The target is a response regulator from an unclassified Caulobacter.

Target sequence: MVRPRTVSESTFRILVVEDETLVALLLEELLSTLGCEVVGPVPTLDEGLEHAIGDGFDAALLDVNLGGQRSHPIAELLAARGKPFAYATGYGSYGVRDEDLDRPLLLKPFTRKELAKVVDELKALCAGA

Starting binder: QLSERFAERVKANIKDVKSPESLKEKSEKNGFAEEVLAIFKSALKKGKIKDIKEFKKFVEKIQ

The two are predicted to dock like this:
């Protein structure tokens, strides 16, 4: 099946929801070197929700925990809107919603190569939509 | 917690660093120092710091 493509020369835009400032700075540099545009980063559940209802991004990277809270409400909203996303976690699949277990996962600590693989997975999911 | 360990690791990694050049040299030999260098570059780009001295102070404020 061949889909008409809306050709965009814009950069792939990733919403980053991450409450740890140093990790957010790291993600910004690494994603930039991978040719992505970082939306945010934003550190809180409320800010994540505010961005997740908009159209300013192509995919998202969500920390599983935001200041002691699960990011589940953001994940639920993104899933309902058909927006691809990946989890970032230091605990494997612990704390990930059951319905999200097949989504891309970025384990902390991560390398640029591991992040690039997750970005490629997100791009593929966006293209298949 | 993982977040506390990451900030403490960054603090420890930059404690003896005096210049961006020495951080770059360290990053060529140490994978975590490579991450610290990326953080430094990002903080410079965002205008949060101007040099290594300010970077150390910035990292100390992130408790």
């Amino acid at each position: 099946m061949v889909r008409p493509r809306t050709v965009s020369e814009s950069t792939f835009r990733i919403l980053v929801v991450e409450d740890e400032t140093l990790v957010a700075l790291l993600l910004e540099e690494l994603l930039s070197t991978l040719g992505c545009e970082v939306v945010g980063p934003v550190p809180t559940l409320d800010e994540g929700l505010e961005h997740a209802i908009g159209d300013g991004f192509d995919a998202a990277l969500l920390d599983v925990n935001l200041g002691g809270q699960r990011s589940h409400p953001i994940a639920e909203l993104l899933a309902a809107r058909g927006k691809p996303f990946a989890y970032a976690t230091g605990y494997g699949s612990y704390g990930v919603r059951d319905e999200d277990l097949d989504r891309p996962l970025l384990l902390k600590p991560f390398t640029r190569k591991e992040l690039a693989k997750v970005v490629d997975e997100l791009k593929a999911l966006c293209a298949g939509a | 917690q993982l977040s506390e360990r990451f900030a403490e690791r960054v603090k420890a990694n930059i404690k003896d660093v005096k210049s961006p050049e020495s951080l770059k040299e360290k990053s060529e030999k140490n994978g975590f120092a490579e991450e610290v260098l990326a953080i430094f570059k990002s903080a410079l780009k965002k205008g949060k710091i101007k040099d290594i001295k300010e970077f150390k102070k910035f990292v100390e404020k992130i408790q």

All structures and binding effects described here come from computation, and none has been measured.

Trial 1 applies S3Y/I39V to the starting design, the first reference, and predicted affinity is essentially unchanged. In the binder's first helix, Ser3 lies against target Glu20 and hydrogen-bonds to it, whereas Tyr3 only grazes target Tyr91. In the third helix, Ile39 meets the target's Leu22, Leu25 and Leu26, and the shorter valine no longer reaches Leu22. Binder Leu2 also leaves target Lys108. These contacts seem dispensable, although one swap could be masking the other. Neither is kept.

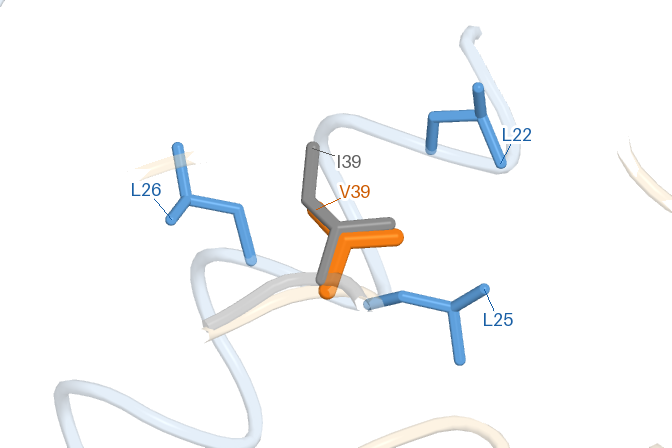
I39V beside target Leu22, Leu25 and Leu26, with the old side chain gray, the new one orange and target residues blue. Each close-up shows one of several predicted models, with close polar atoms joined by dashes; only those that persist from model to model count as bonds in the text.

Trial 2 makes the swap F58L, and predicted affinity is far lower. Phe58, in the binder's fourth helix, rests against target Thr21 and Leu25. Leucine is also hydrophobic, but it loses Thr21 and only brushes Leu25. The reach and flat face of the phenyl ring probably matter here, and Phe58 stays.

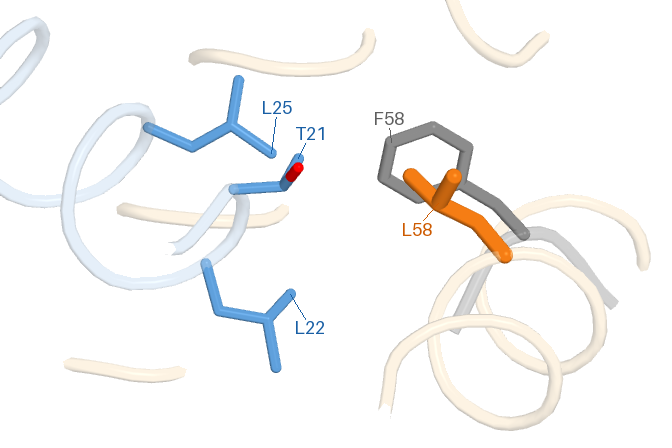
F58L with target Thr21, Leu22 and Leu25.

In trial 3, K57E/I62V has a positive predicted effect. Position 57, in the binder's fourth helix, makes no lasting contact with the target as lysine or glutamate. Val62, in the tail beyond that helix, covers target Thr21 and Leu22 just as isoleucine does, while binder Leu2 loses its contact with target Lys108. The contacts do not explain the gain, and neither swap can be credited alone. Both enter the reference.

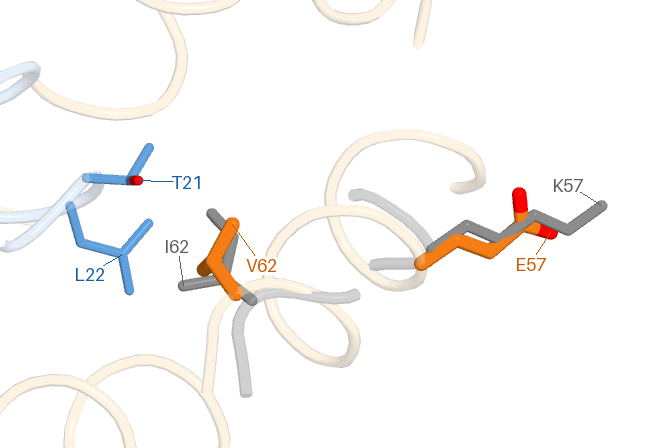
I62V and K57E, shown with target Thr21 and Leu22.

Trial 4 introduces S42K, with no appreciable change in predicted affinity. Ser42, in the binder's third helix, touches target Leu25 and hydrogen-bonds to its backbone. Lysine gives up that bond but extends along target Leu25, Glu28 and Glu29, forming a salt bridge with Glu29. Meanwhile binder Lys41 loses contact with Glu29, and binder Lys46 and Lys48 with Leu25. Gains and losses plausibly cancel in this lysine-rich stretch, and the swap is dropped.

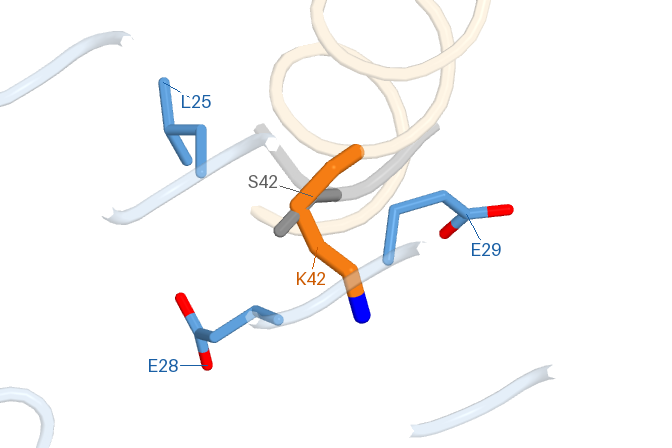
S42K with target Leu25, Glu28 and Glu29.

With Q1A/F58W in trial 5, the predicted effect is strongly negative. The binder's first residue has no stable target contact before or after. Phe58 lies on target Leu25 in the current reference, and tryptophan spreads over Thr21 and Leu22 as well, while binder Lys48 comes off Leu25. Touching more of the target does not ensure a better fit. The bulky indole may disturb how the binder's helices sit, though Q1A could share the blame. Both swaps are discarded.

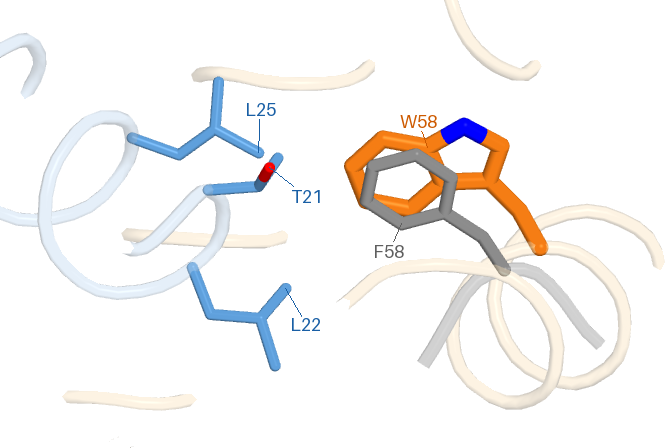
F58W with target Thr21, Leu22 and Leu25.

Trial 6 tests I39L, and predicted affinity is much lower. Binder Ile39 nestles among target Leu22, Leu25 and Leu26. With leucine the complex cannot be modelled reliably, so there are no new contacts to interpret. The two residues are isomers, but isoleucine branches at the beta carbon, next to the backbone, as does the valine tolerated in trial 1. That shape may be what the site needs. Ile39 is retained.

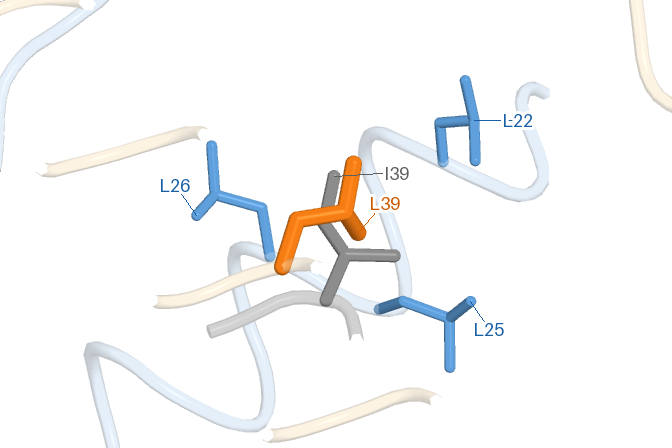
I39L with target Leu22, Leu25 and Leu26.

Predicted affinity is higher with S42M, the swap in trial 7. Binder Met42 trades serine's hydrogen bond to the backbone of target Leu25 for packing across Leu25, Glu28 and Glu29. Lysine reaches the same residues without a net benefit, so length alone is not enough. A flexible, uncharged chain can probably cover the leucine and the nonpolar stems of the glutamates without crowding another charge among the binder's lysines. Met42 joins the reference.

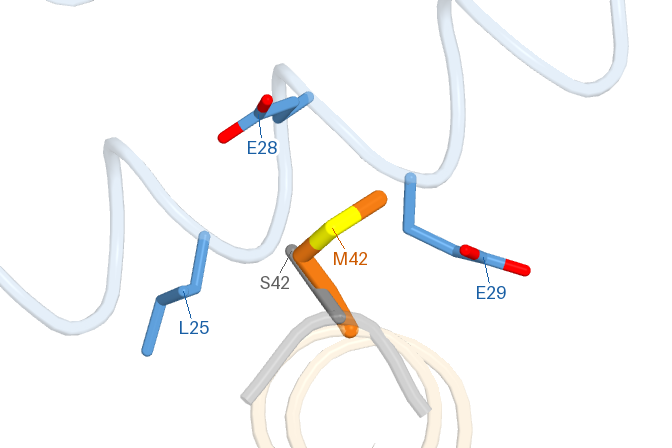
S42M with target Leu25, Glu28 and Glu29.

Trial 8, L2P, leaves predicted affinity about where it is. Leu2, at the start of the binder's first helix, only skims the target loop at Gly90 and Tyr91, and proline settles more closely on both. Proline is usually easy to accommodate in the first turn of a helix, but the closer contact brings no evident advantage. The reference keeps leucine.

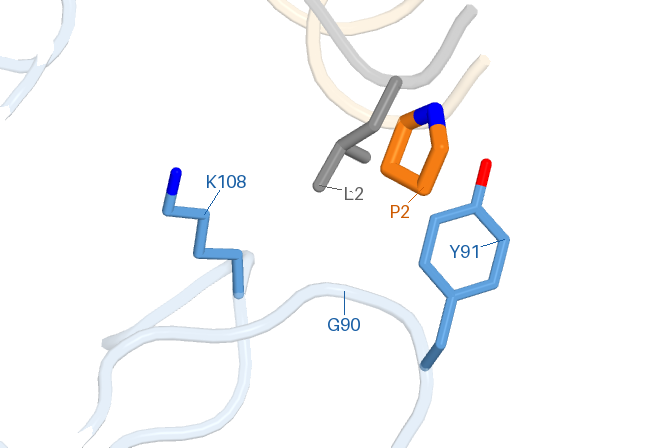
L2P with target Gly90, Tyr91 and Lys108.

For A7K, in trial 9, the predicted effect is positive. Ala7, in the binder's first helix, hardly reaches target Leu22, while lysine lies against it. The methylene groups of lysine can act as a hydrophobic surface while its charged tip stays in water, which may account for the gain. A positive charge could also suit this acidic part of the target, although no salt bridge from Lys7 appears. The swap is carried forward.

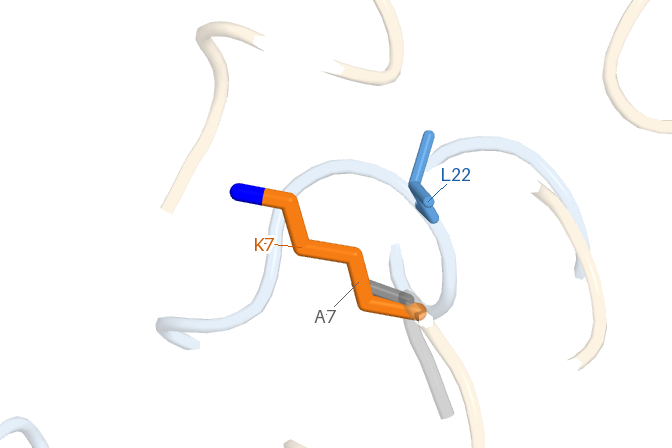
A7K with target Leu22.

Trial 10 combines L2E/R9K and is neutral for predicted affinity. Binder Leu2, which now packs against target Gly90 and Tyr91, gives way to a glutamate that only brushes them, along with target Glu20 and Lys108. Farther along the first helix, Arg9 has a glancing contact with target Pro109 that lysine does not maintain. Both positions appear peripheral, and the reference stands.

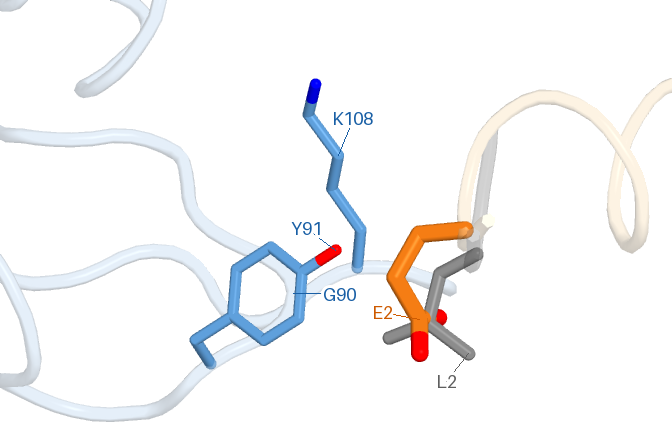
L2E with target Gly90, Tyr91 and Lys108.

In trial 11, S27A makes no real difference to predicted affinity. Position 27 lies in the binder's second helix, and neither residue engages the target. Alanine generally favors helices more than serine does, but no benefit shows here, even though binder Leu2 picks up a contact with target Lys108. The swap is not adopted.

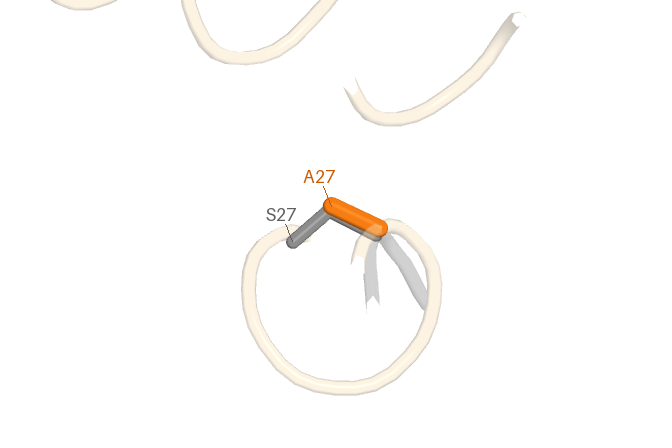
S27A, with no target residue near enough to be drawn.

Trial 12 makes the swap Q63T, and predicted affinity is lower. Gln63, the binder's C-terminal residue, forms a main-chain hydrogen bond with the backbone of target Thr21. Threonine loses this bond and leans on target Leu22 instead. Binder Lys7 moves off Leu22 into a salt bridge with target Glu20, and binder Ser3 stops packing against Glu20. A side-chain swap can thus undo a backbone interaction, perhaps by repositioning the tail, and the new salt bridge apparently does not compensate. Gln63 remains.

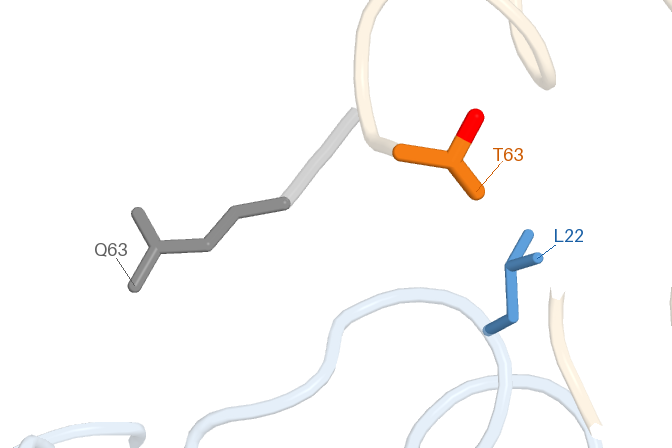
Q63T with target Leu22, the old binder superimposed on the new pose.

Trial 13 returns to L2P, now with Lys7 in place, and predicted affinity again holds level. Binder Leu2 covers target Gly90 and Tyr91, while proline keeps only Tyr91. Proline makes closer contact than leucine in trial 8 and less contact here, with the same outcome, which suggests that this packing counts for little. Leucine stays.

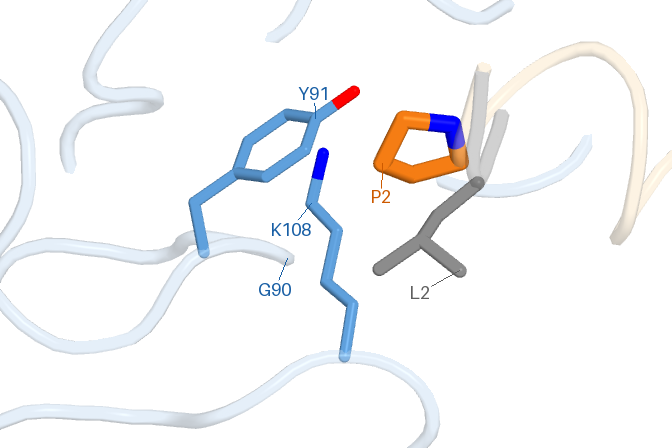
L2P beside target Gly90, Tyr91 and Lys108.

The predicted effect of I49V, in trial 14, is negligible. This residue sits in the loop between the binder's third and fourth helices and has no persistent target contact in either form. Removing a methylene group there seems to leave the interface undisturbed, and the reference is unchanged.

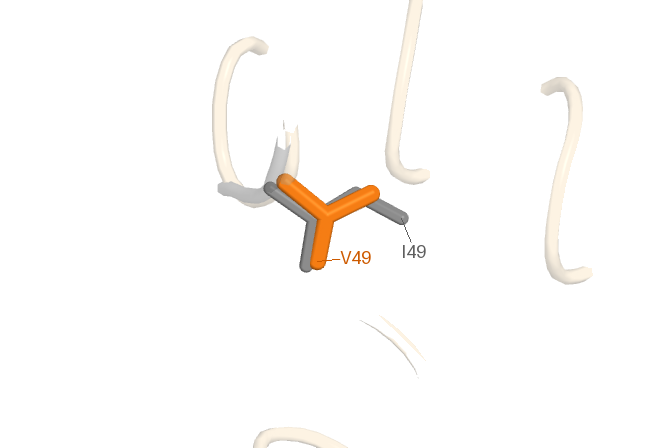
I49V, with no target residue within drawing range.

Trial 15 pairs E35K/I39L, and predicted affinity is far lower. Glu35, in the binder's third helix, lies against target Leu26. Lysine keeps that contact and adds a hydrogen bond to the backbone of target Phe110. Leu39 meets the same target leucines as Ile39. Elsewhere, binder Lys45 loses its salt bridge with target Glu29, and binder Leu2 gains contact with target Lys108. Since I39L alone is strongly unfavorable in trial 6, it is the likelier cause, even though its partners are unchanged. The effect of Lys35 cannot be separated, and neither swap is kept.

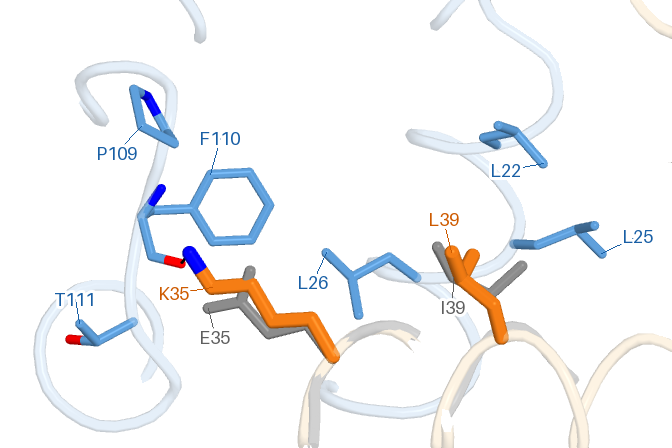
I39L and E35K with target Leu22, Leu25, Leu26, Pro109, Phe110 and Thr111.

With E8N/E35N in trial 16, predicted affinity is higher. Position 8, in the binder's first helix, has no steady target partner either way. Asn35 preserves the contact with target Leu26 and hydrogen-bonds to the backbone of target Phe110, as an amide can and a charged carboxylate cannot when the partner is a carbonyl. Binder Gln1 loses a hydrogen bond to target Tyr91, and binder Ser3 its side-chain bond to target Glu20. The bond to Phe110 is a plausible source of the gain, but so is removing negative charge from a binder that faces an acidic surface. The swaps are not tested separately, and both pass into the reference.

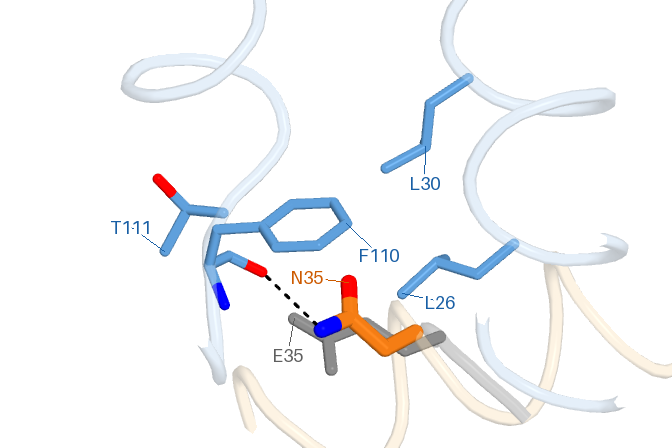
E35N with target Leu26, Leu30, Phe110 and Thr111.

Trial 17 introduces L2A, and predicted affinity barely moves. Alanine still touches target Tyr91 but loses leucine's contact with target Gly90. As with proline and glutamate, this binder position seems indifferent to its side chain, and Leu2 is left in place.

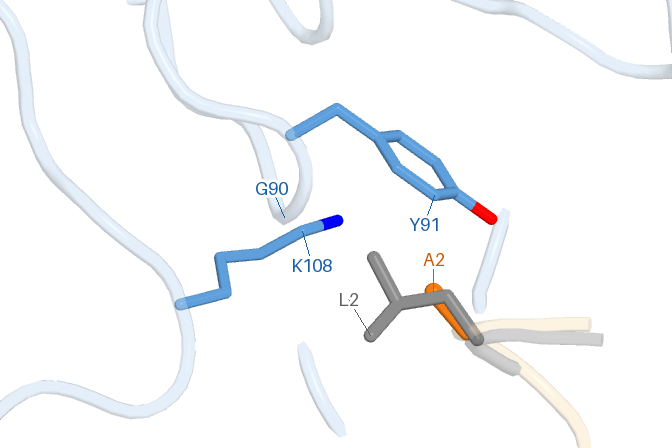
L2A with target Gly90, Tyr91 and Lys108.

In trial 18, F32M/F58P has a large negative predicted effect. Phe32, in the binder's third helix, just grazes target Pro109, while Phe58 lies on target Thr21 and Leu25. The variant yields no trustworthy model of the complex. Proline at 58 would remove the aromatic ring and interrupt the backbone hydrogen bonding of the fourth helix, making it the natural suspect, though F32M may contribute. Neither swap is retained.

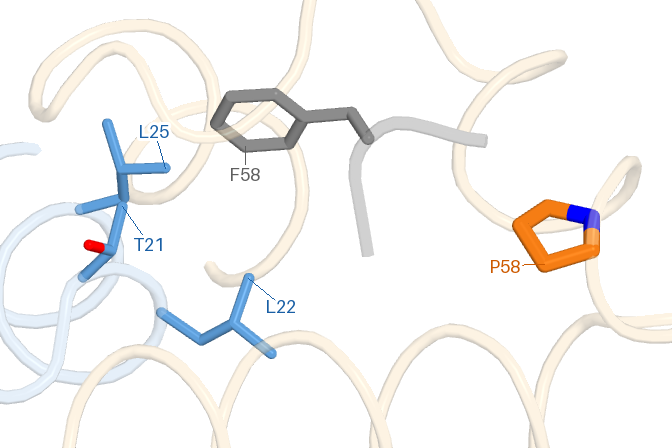
F58P with target Thr21, Leu22 and Leu25, the variant superimposed on the earlier design's pose.

The best design overall is the reference from trial 16, which carries A7K/E8N/E35N/S42M/K57E/I62V. Its predicted affinity is far higher than that of the starting binder, and its interface is modelled with confidence.

Final binder: QLSERFKNRVKANIKDVKSPESLKEKSEKNGFAENVLAIFKMALKKGKIKDIKEFKEFVEKVQ

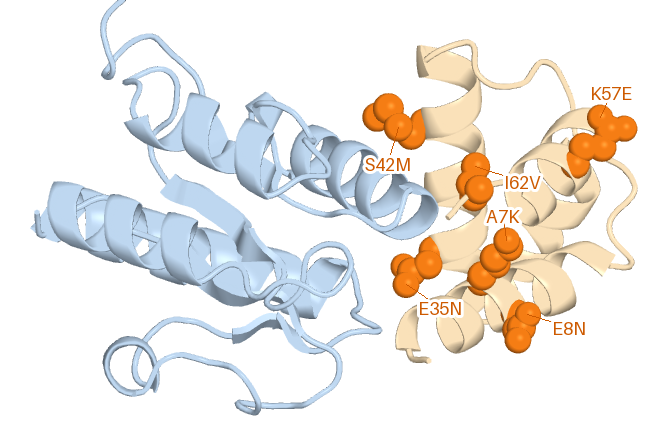
The whole final complex, with the target pale blue, the binder pale orange and the side chains that differ from the start as orange spheres.

For this target, the predictions favor a closely fitted hydrophobic surface over the helix bearing Thr21, Leu22, Val23, Leu25 and Leu26. Binder Ile39 and Phe58 appear to be the most demanding positions, the former preferring a beta-branched side chain and the latter a phenyl ring. Binder Phe6, Val10, Val59 and Val62 gather around target Leu22, and the stem of Lys7 adds to that cover.

Around this center, the predictions favor a long, uncharged side chain such as methionine at binder position 42, spanning target Leu25, Glu28 and Glu29. Binder Lys45 and Lys46 pair with Glu29 and Glu28, although their contribution is never tested directly. Target backbone groups provide further anchors, at Thr21 for binder Gln63 and at Phe110 for binder Asn35, whose benefit is seen only together with Asn8. Binder positions 2, 27 and 49 show little sensitivity to the swaps tried.

The predictions argue against leucine at binder position 39, leucine at 58 and threonine at 63, and, from paired swaps, against tryptophan or proline at 58. An added salt bridge or a wider footprint is not enough in itself. What the predictions favor is keeping the shape of the side chains on the target's leucines and extending the packing at their edges.